# Nanobody swaps against a DUF2442 protein

The target is a DUF2442 domain-containing protein from Cyanobacteriota.

Target sequence: MLYKITKLTIEADHKLRIFYANESNIVVDFNPIIEKGGVLSKLAAPEFFAQVSIGESGRYIQWPEEIEFCADALWFESHPKDNKFQASNEELLTK

Starting nanobody, numbered sequentially along the chain: QGQLVESGGGLVQPGGSLRLSCADAGDTFSSSALAWYRQAPGKERELVARILLSGRIKYADFVKGRFTISRDNAKSTLYLQMNSLKPEDTAMYYCARAGLGSYIYDYWGQGTRVTVSA

All structures and binding changes here are computed predictions, not measurements.

## CDR3 position 104

The first design makes the swap Ile104Tyr in the binder, where the isoleucine rests against target Ile33, Lys36 and Leu40. Versus the starting nanobody, this variant is predicted to be the weaker binder. The tyrosine keeps only the Lys36 contact, suggesting that its ring fits this patch poorly. The starting sequence remains the working design.

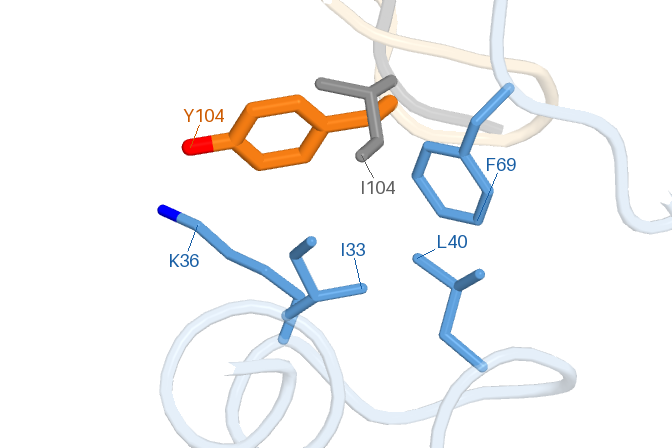
Ile104Tyr, with the old side chain gray, the new one orange, and target Ile33, Lys36, Leu40 and Phe69 blue. Only one of the repeated predictions is pictured each time, with dashes for its possible hydrogen bonds; the text goes by what most predictions agree on, which may be fewer bonds.

Ile104Ser, at the same patch, disfavors binding in the model. The serine hydrogen-bonds to target Lys36, but the nonpolar contacts go, as does the backbone bond between binder Leu100 and target Cys70. One polar bond probably cannot repay those losses.

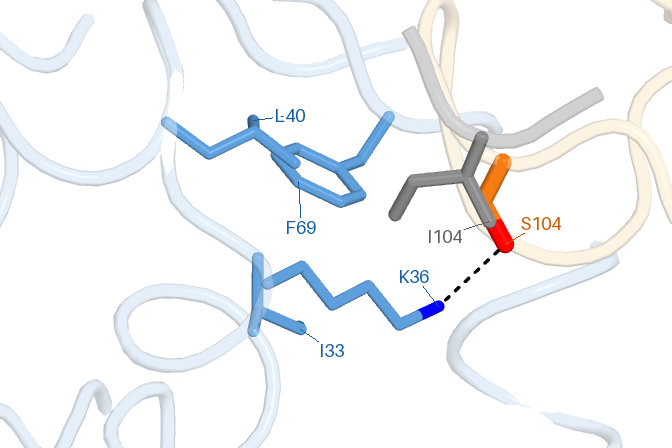
Ile104Ser beside target Ile33, Lys36, Leu40 and Phe69.

Ile104Leu replaces that isoleucine with its isomer. The swap is predicted to spare affinity. Leucine touches target Lys36 and Leu40, apparently enough nonpolar contact even without target Ile33. The working design keeps isoleucine.

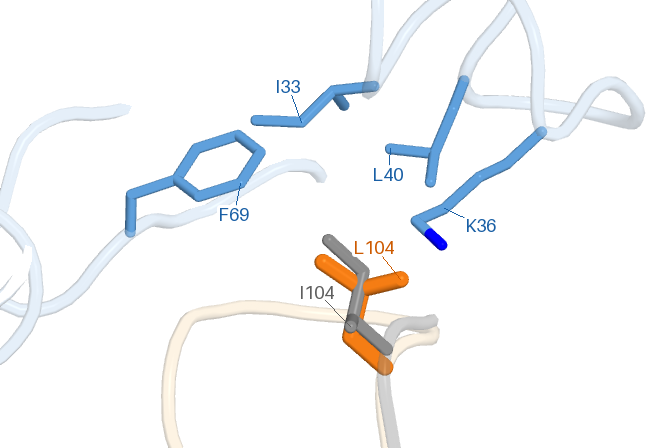
Ile104Leu beside target Ile33, Lys36, Leu40 and Phe69.

## The loops around target Ile67 to Cys70

Ser102Gln changes a serine that touches target Ile67 and hydrogen-bonds to the backbone of Glu66 and Glu68. For this variant, predicted binding deteriorates. The model finds no reliable placement; glutamine may be too long to sit so close to the target's main chain.

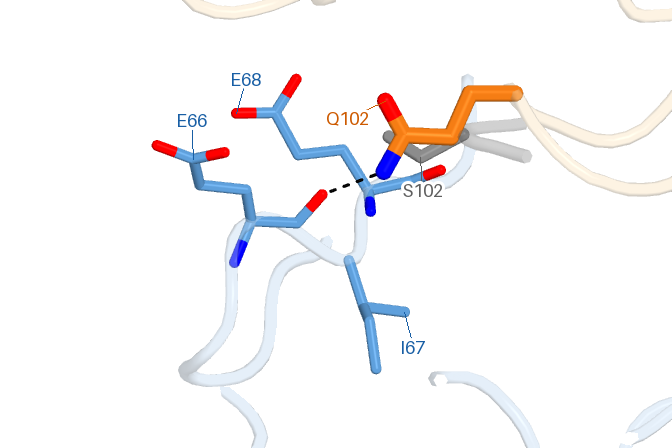
Ser102Gln with target Glu66, Ile67 and Glu68.

Ser102Lys+Tyr103Arg alters that serine and the adjacent tyrosine, which lies against target Val39, Leu40 and Ile67 and bonds to the Glu65 backbone. After these swaps, the binder is expected to bind far more loosely. Its position is uncertain, but positive charge near the target's glutamates seems a poor substitute for a close fit.

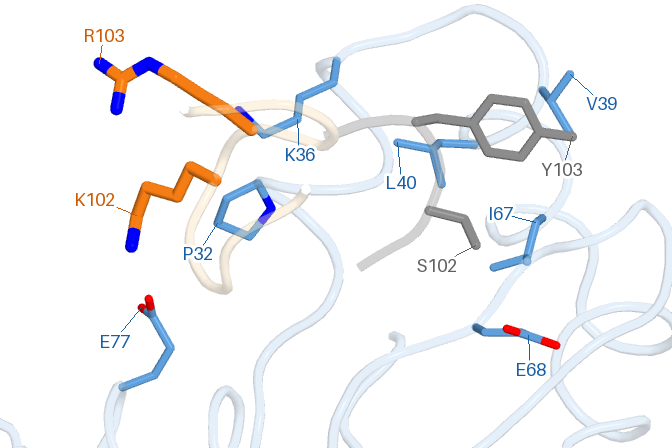
Ser102Lys+Tyr103Arg overlaid on the working design's pose, near target Val39, Leu40, Ile67 and Glu68.

Leu53Arg+Ser54Leu+Leu100Tyr+Tyr103Phe spans CDR2 and CDR3. Binder Leu53 covers target Tyr60 and Glu68 through Cys70, while binder Ser54 touches Tyr60 and hydrogen-bonds to Glu68. Binder Leu100 meets target Phe69, Ala73 and Leu74. With all four swaps present, modelled binding appears greatly diminished. No dependable arrangement emerges, and no single swap can be blamed.

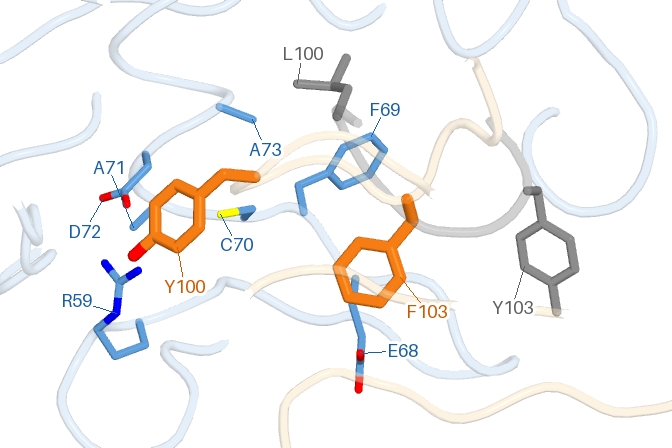
Leu100Tyr+Tyr103Phe overlaid on the working design's pose, near target Glu68, Phe69, Cys70 and Ala73.

Leu52Arg+Gly101Trp replaces a leucine lying against target Glu66 and a glycine that grazes Glu68 and Phe69. Versus the working design, this variant is predicted to be the weaker binder. Its contacts are unresolved, though crowding by the large indole is plausible.

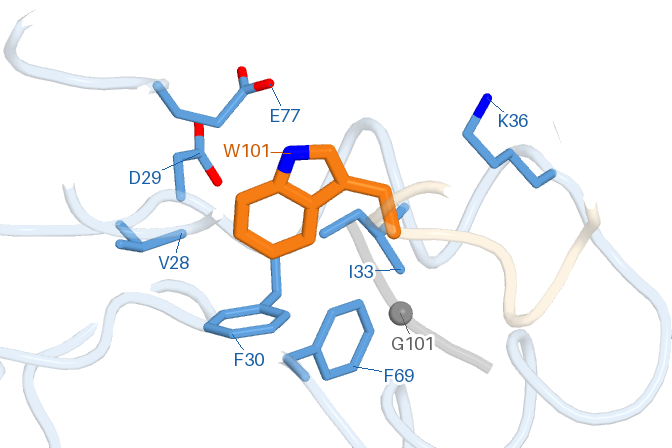
Gly101Trp overlaid on the working design's pose, near target Phe30, Ile33, Lys36 and Phe69.

Ser31Thr+Leu52Val+Leu53Val+Tyr103Trp changes a CDR1 serine that brushes target Cys70, both leucines along target Glu66 to Cys70, and the tyrosine on target Val39 and Leu40. The combination disfavors computed binding. The complex cannot be placed with confidence; since each swap keeps its chemical class, shape may be what matters.

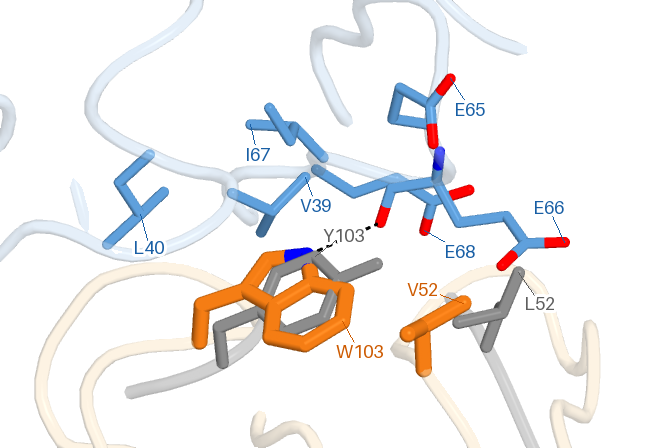
Leu52Val+Tyr103Trp with target Val39, Leu40 and Glu65 through Glu68.

Gly101Ser adds a small side chain where the glycine skims target Glu68 and Phe69. The swap leaves predicted affinity about the same. Serine gains contact with Phe69 and binder Ser102 with Glu68, but binder Leu53, Lys58 and Ser102 shed other contacts, perhaps cancelling the gain. Glycine stays.

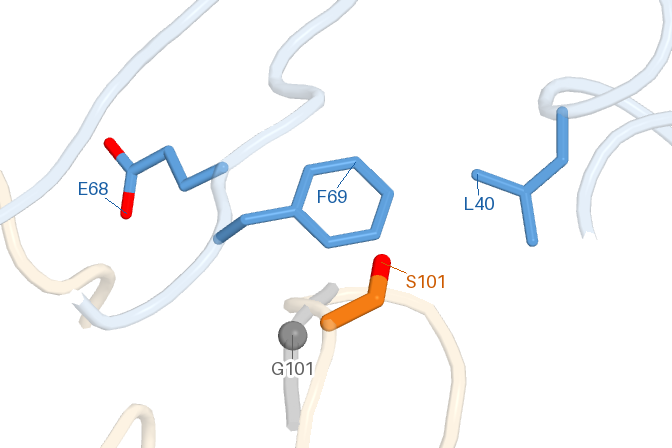
Gly101Ser with target Leu40, Glu68 and Phe69.

Thr28Ile+Ser54Val+Gly99Phe+Ser102Ile puts hydrophobic side chains in all three loops. Binder Thr28 has no lasting contact, Gly99 lightly meets target Cys70 and Ala73, and both serines bond to target Glu68. For this variant, predicted binding deteriorates sharply. The model gives no trustworthy geometry, but losing both serine hydroxyls is a possible cause.

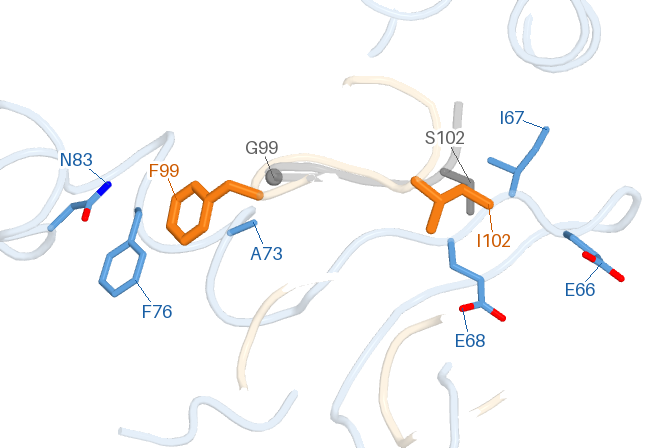
Gly99Phe+Ser102Ile with target Glu66, Ile67, Glu68, Ala73 and Phe76.

Leu53Asp+Ser54Phe+Leu100Tyr+Tyr103Met revisits the residues covering target Tyr60, Glu68, Phe69 and Leu40. After these swaps, the binder is expected to bind much more loosely. Its placement is unclear. Aspartate could repel target Glu68, although the other swaps may matter as much.

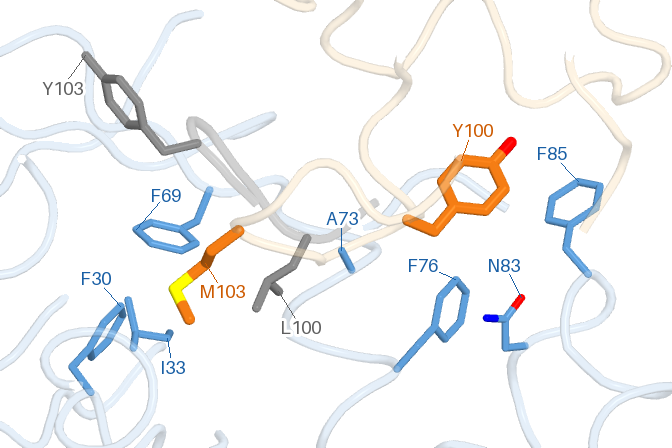
Leu100Tyr+Tyr103Met overlaid on the working design's pose, near target Ile33, Phe69, Ala73 and Phe76.

Leu100Gln+Ser102Ala changes the leucine on target Phe69, Ala73 and Leu74 and the serine bonded to the target backbone. In their presence, computed binding appears strongly diminished. No firm contacts can be read. The pair makes a nonpolar contact residue polar and removes a bonding hydroxyl, and either could be costly.

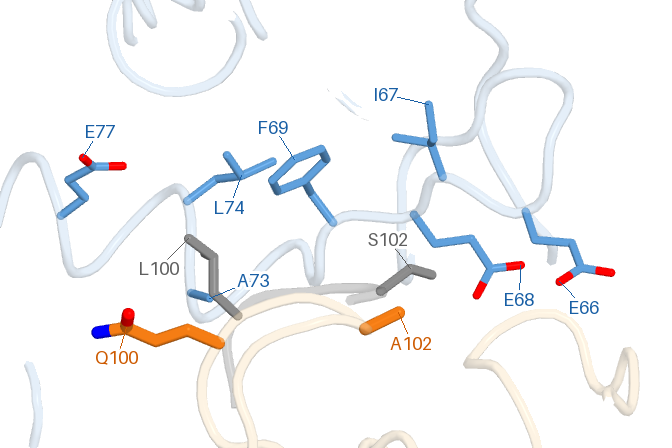
Leu100Gln+Ser102Ala with target Glu66, Glu68, Phe69, Ala73 and Leu74.

Tyr103Asn changes only the residue that lies across target Val39, Leu40 and Ile67. Versus the working design, it gives the weaker predicted binder. The modelled arrangement is unreliable, but asparagine is probably too short and polar to cover this patch.

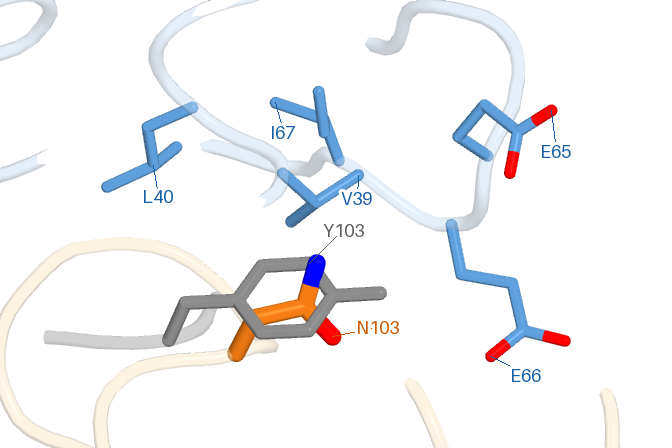
Tyr103Asn with target Val39, Leu40, Glu65, Glu66 and Ile67.

Gly101Glu, at the glycine just within reach of target Glu68 and Phe69, disfavors binding in the model. The new contacts are uncertain. Because serine is tolerated here, the likelier problem is greater size or a negative charge near Glu68, rather than a strict need for glycine.

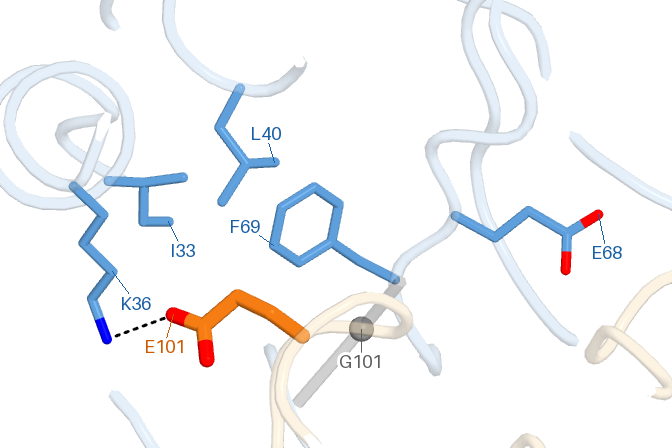
Gly101Glu with target Ile33, Lys36, Leu40, Glu68 and Phe69.

## The rim and the adjoining loop positions

Asp27Leu+Gly99Tyr changes the aspartate against target Phe85 and the glycine that brushes target Cys70 and Ala73. The pair boosts predicted affinity and becomes the working design. Binder Leu27 still meets Phe85, while Tyr99 lies against Ala73 and Phe76 on a target helix. The ring plausibly covers previously unused surface, though neither swap is tested alone.

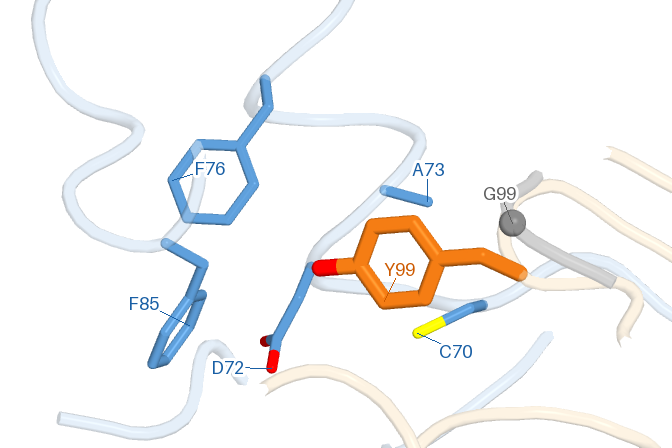
Gly99Tyr with target Cys70, Asp72, Ala73, Phe76 and Phe85.

Next comes Leu27Asp+Arg56Ser+Lys58Arg+Ile104Leu. In the working design, Leu27 touches target Phe85, Arg56 only grazes target Gln62, Lys58 forms a salt bridge with target Glu66, and Ile104 meets target Ile33, Lys36, Leu40 and Phe69. For this variant, predicted binding improves, and all four swaps carry forward. Asp27 and Arg58 keep the same partners, Ser56 has no stable contact, and Leu104 loses only target Ile33. These contacts do not explain the gain, but leucine at binder position 27 looks dispensable.

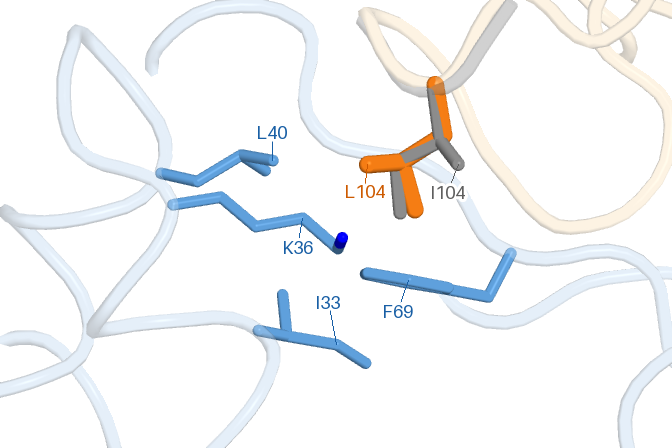
Ile104Leu with target Ile33, Lys36, Leu40 and Phe69.

Thr28Tyr+Tyr99Phe+Gly101Arg+Leu104Val changes the threonine now against target Phe85, the tyrosine on Ala73, the glycine near Glu68 and Phe69, and the leucine on Lys36, Leu40 and Phe69. After these swaps, the binder is expected to bind far more loosely. It shifts on the target: Tyr28 reaches target Phe76 and Phe85, Phe99 meets target Asp72 and Phe76, and Arg101 forms a salt bridge with target Glu77. Meanwhile binder Val104 holds no lasting contact, and Leu100 loses both target Phe69 and its backbone bond to Cys70. The new contacts probably cannot make up for dislodging the central ones.

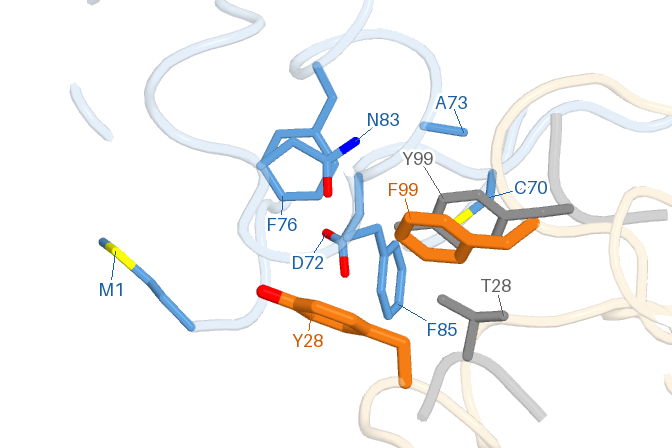
Thr28Tyr+Tyr99Phe with target Asp72, Ala73, Phe76 and Phe85.

Asp27Gly+Ser54Asp+Gly101Phe+Ser102Met replaces the aspartate on target Phe85 and the two serines and glycine around target Glu68. With these swaps present, modelled binding appears greatly diminished. No convincing complex results. An acid beside Glu68 and added bulk against the target strand are both possible reasons.

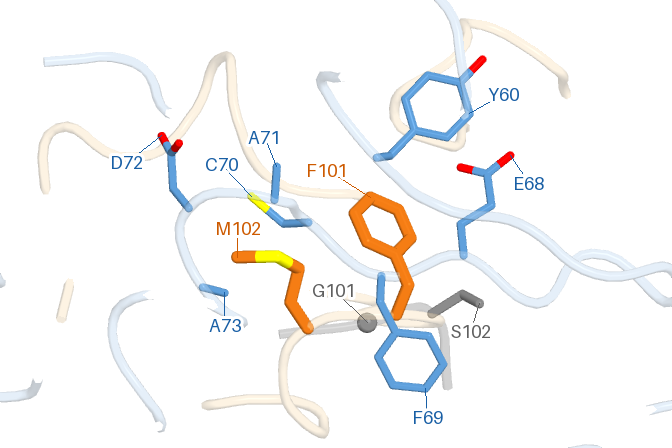
Gly101Phe+Ser102Met overlaid on the working design's pose, near target Tyr60, Glu68, Phe69 and Cys70.

Ala33Ile enlarges a binder CDR1 residue that has no persistent target contact. Versus the working design, this variant is predicted to be the stronger binder, and it is kept. The isoleucine only grazes target Glu68, while target Ile67 gains contact with binder Ser102 and loses it with Tyr103. So little direct contact suggests an indirect effect, perhaps support for the neighboring loops.

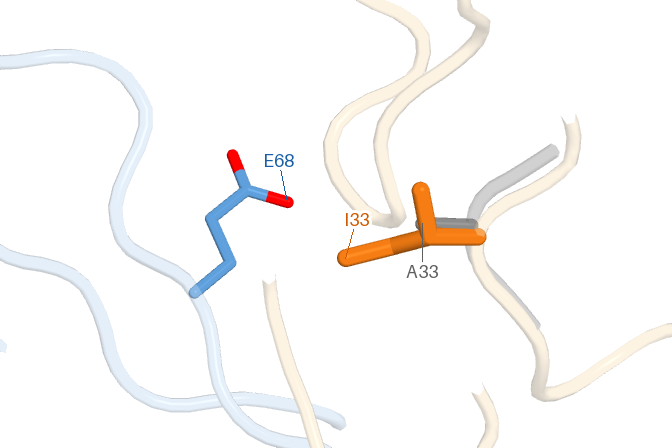
Ala33Ile with target Glu68.

## The whole interface

The best design overall carries Ala33Ile+Arg56Ser+Lys58Arg+Gly99Tyr+Ile104Leu. Its predicted binding is far better than that of the starting nanobody, and its interface is modelled with confidence.

Final sequence: QGQLVESGGGLVQPGGSLRLSCADAGDTFSSSILAWYRQAPGKERELVARILLSGSIRYADFVKGRFTISRDNAKSTLYLQMNSLKPEDTAMYYCARAYLGSYLYDYWGQGTRVTVSA

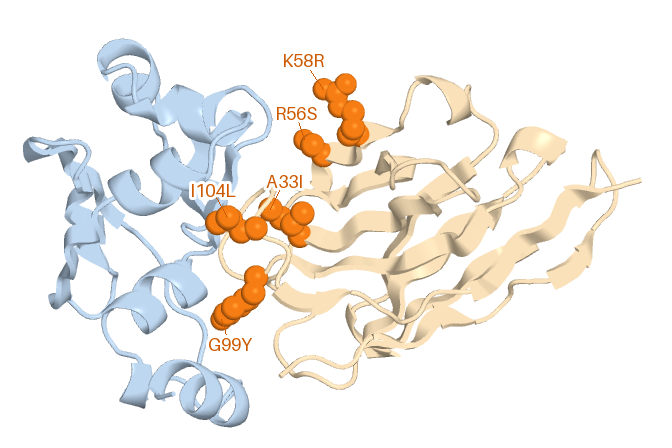
The final complex, with the target pale blue, the binder pale orange, and side chains that differ from the start as orange spheres.

The predictions favor a binder that hydrogen-bonds along target Glu66 to Cys70 and covers the nonpolar surface on either side. In the binder, that means small hydroxyl-bearing serines at 54 and 102, leucines at 52, 53 and 100, and tyrosine at 103, with Arg50 and a basic residue at 58 pairing with target Glu66. Of these, only positions 102 and 103 are tested by single swaps.

Binder position 104 suits isoleucine or leucine, and 101 suits glycine or serine. Predicted gains come with isoleucine at 33 and, alongside another swap, tyrosine at 99 facing target Ala73. The predictions disfavor longer side chains at 102, bulky or charged ones at 101, a short polar one at 103, serine or tyrosine at 104, and new rim contacts that cost the binder its hold on the central strand.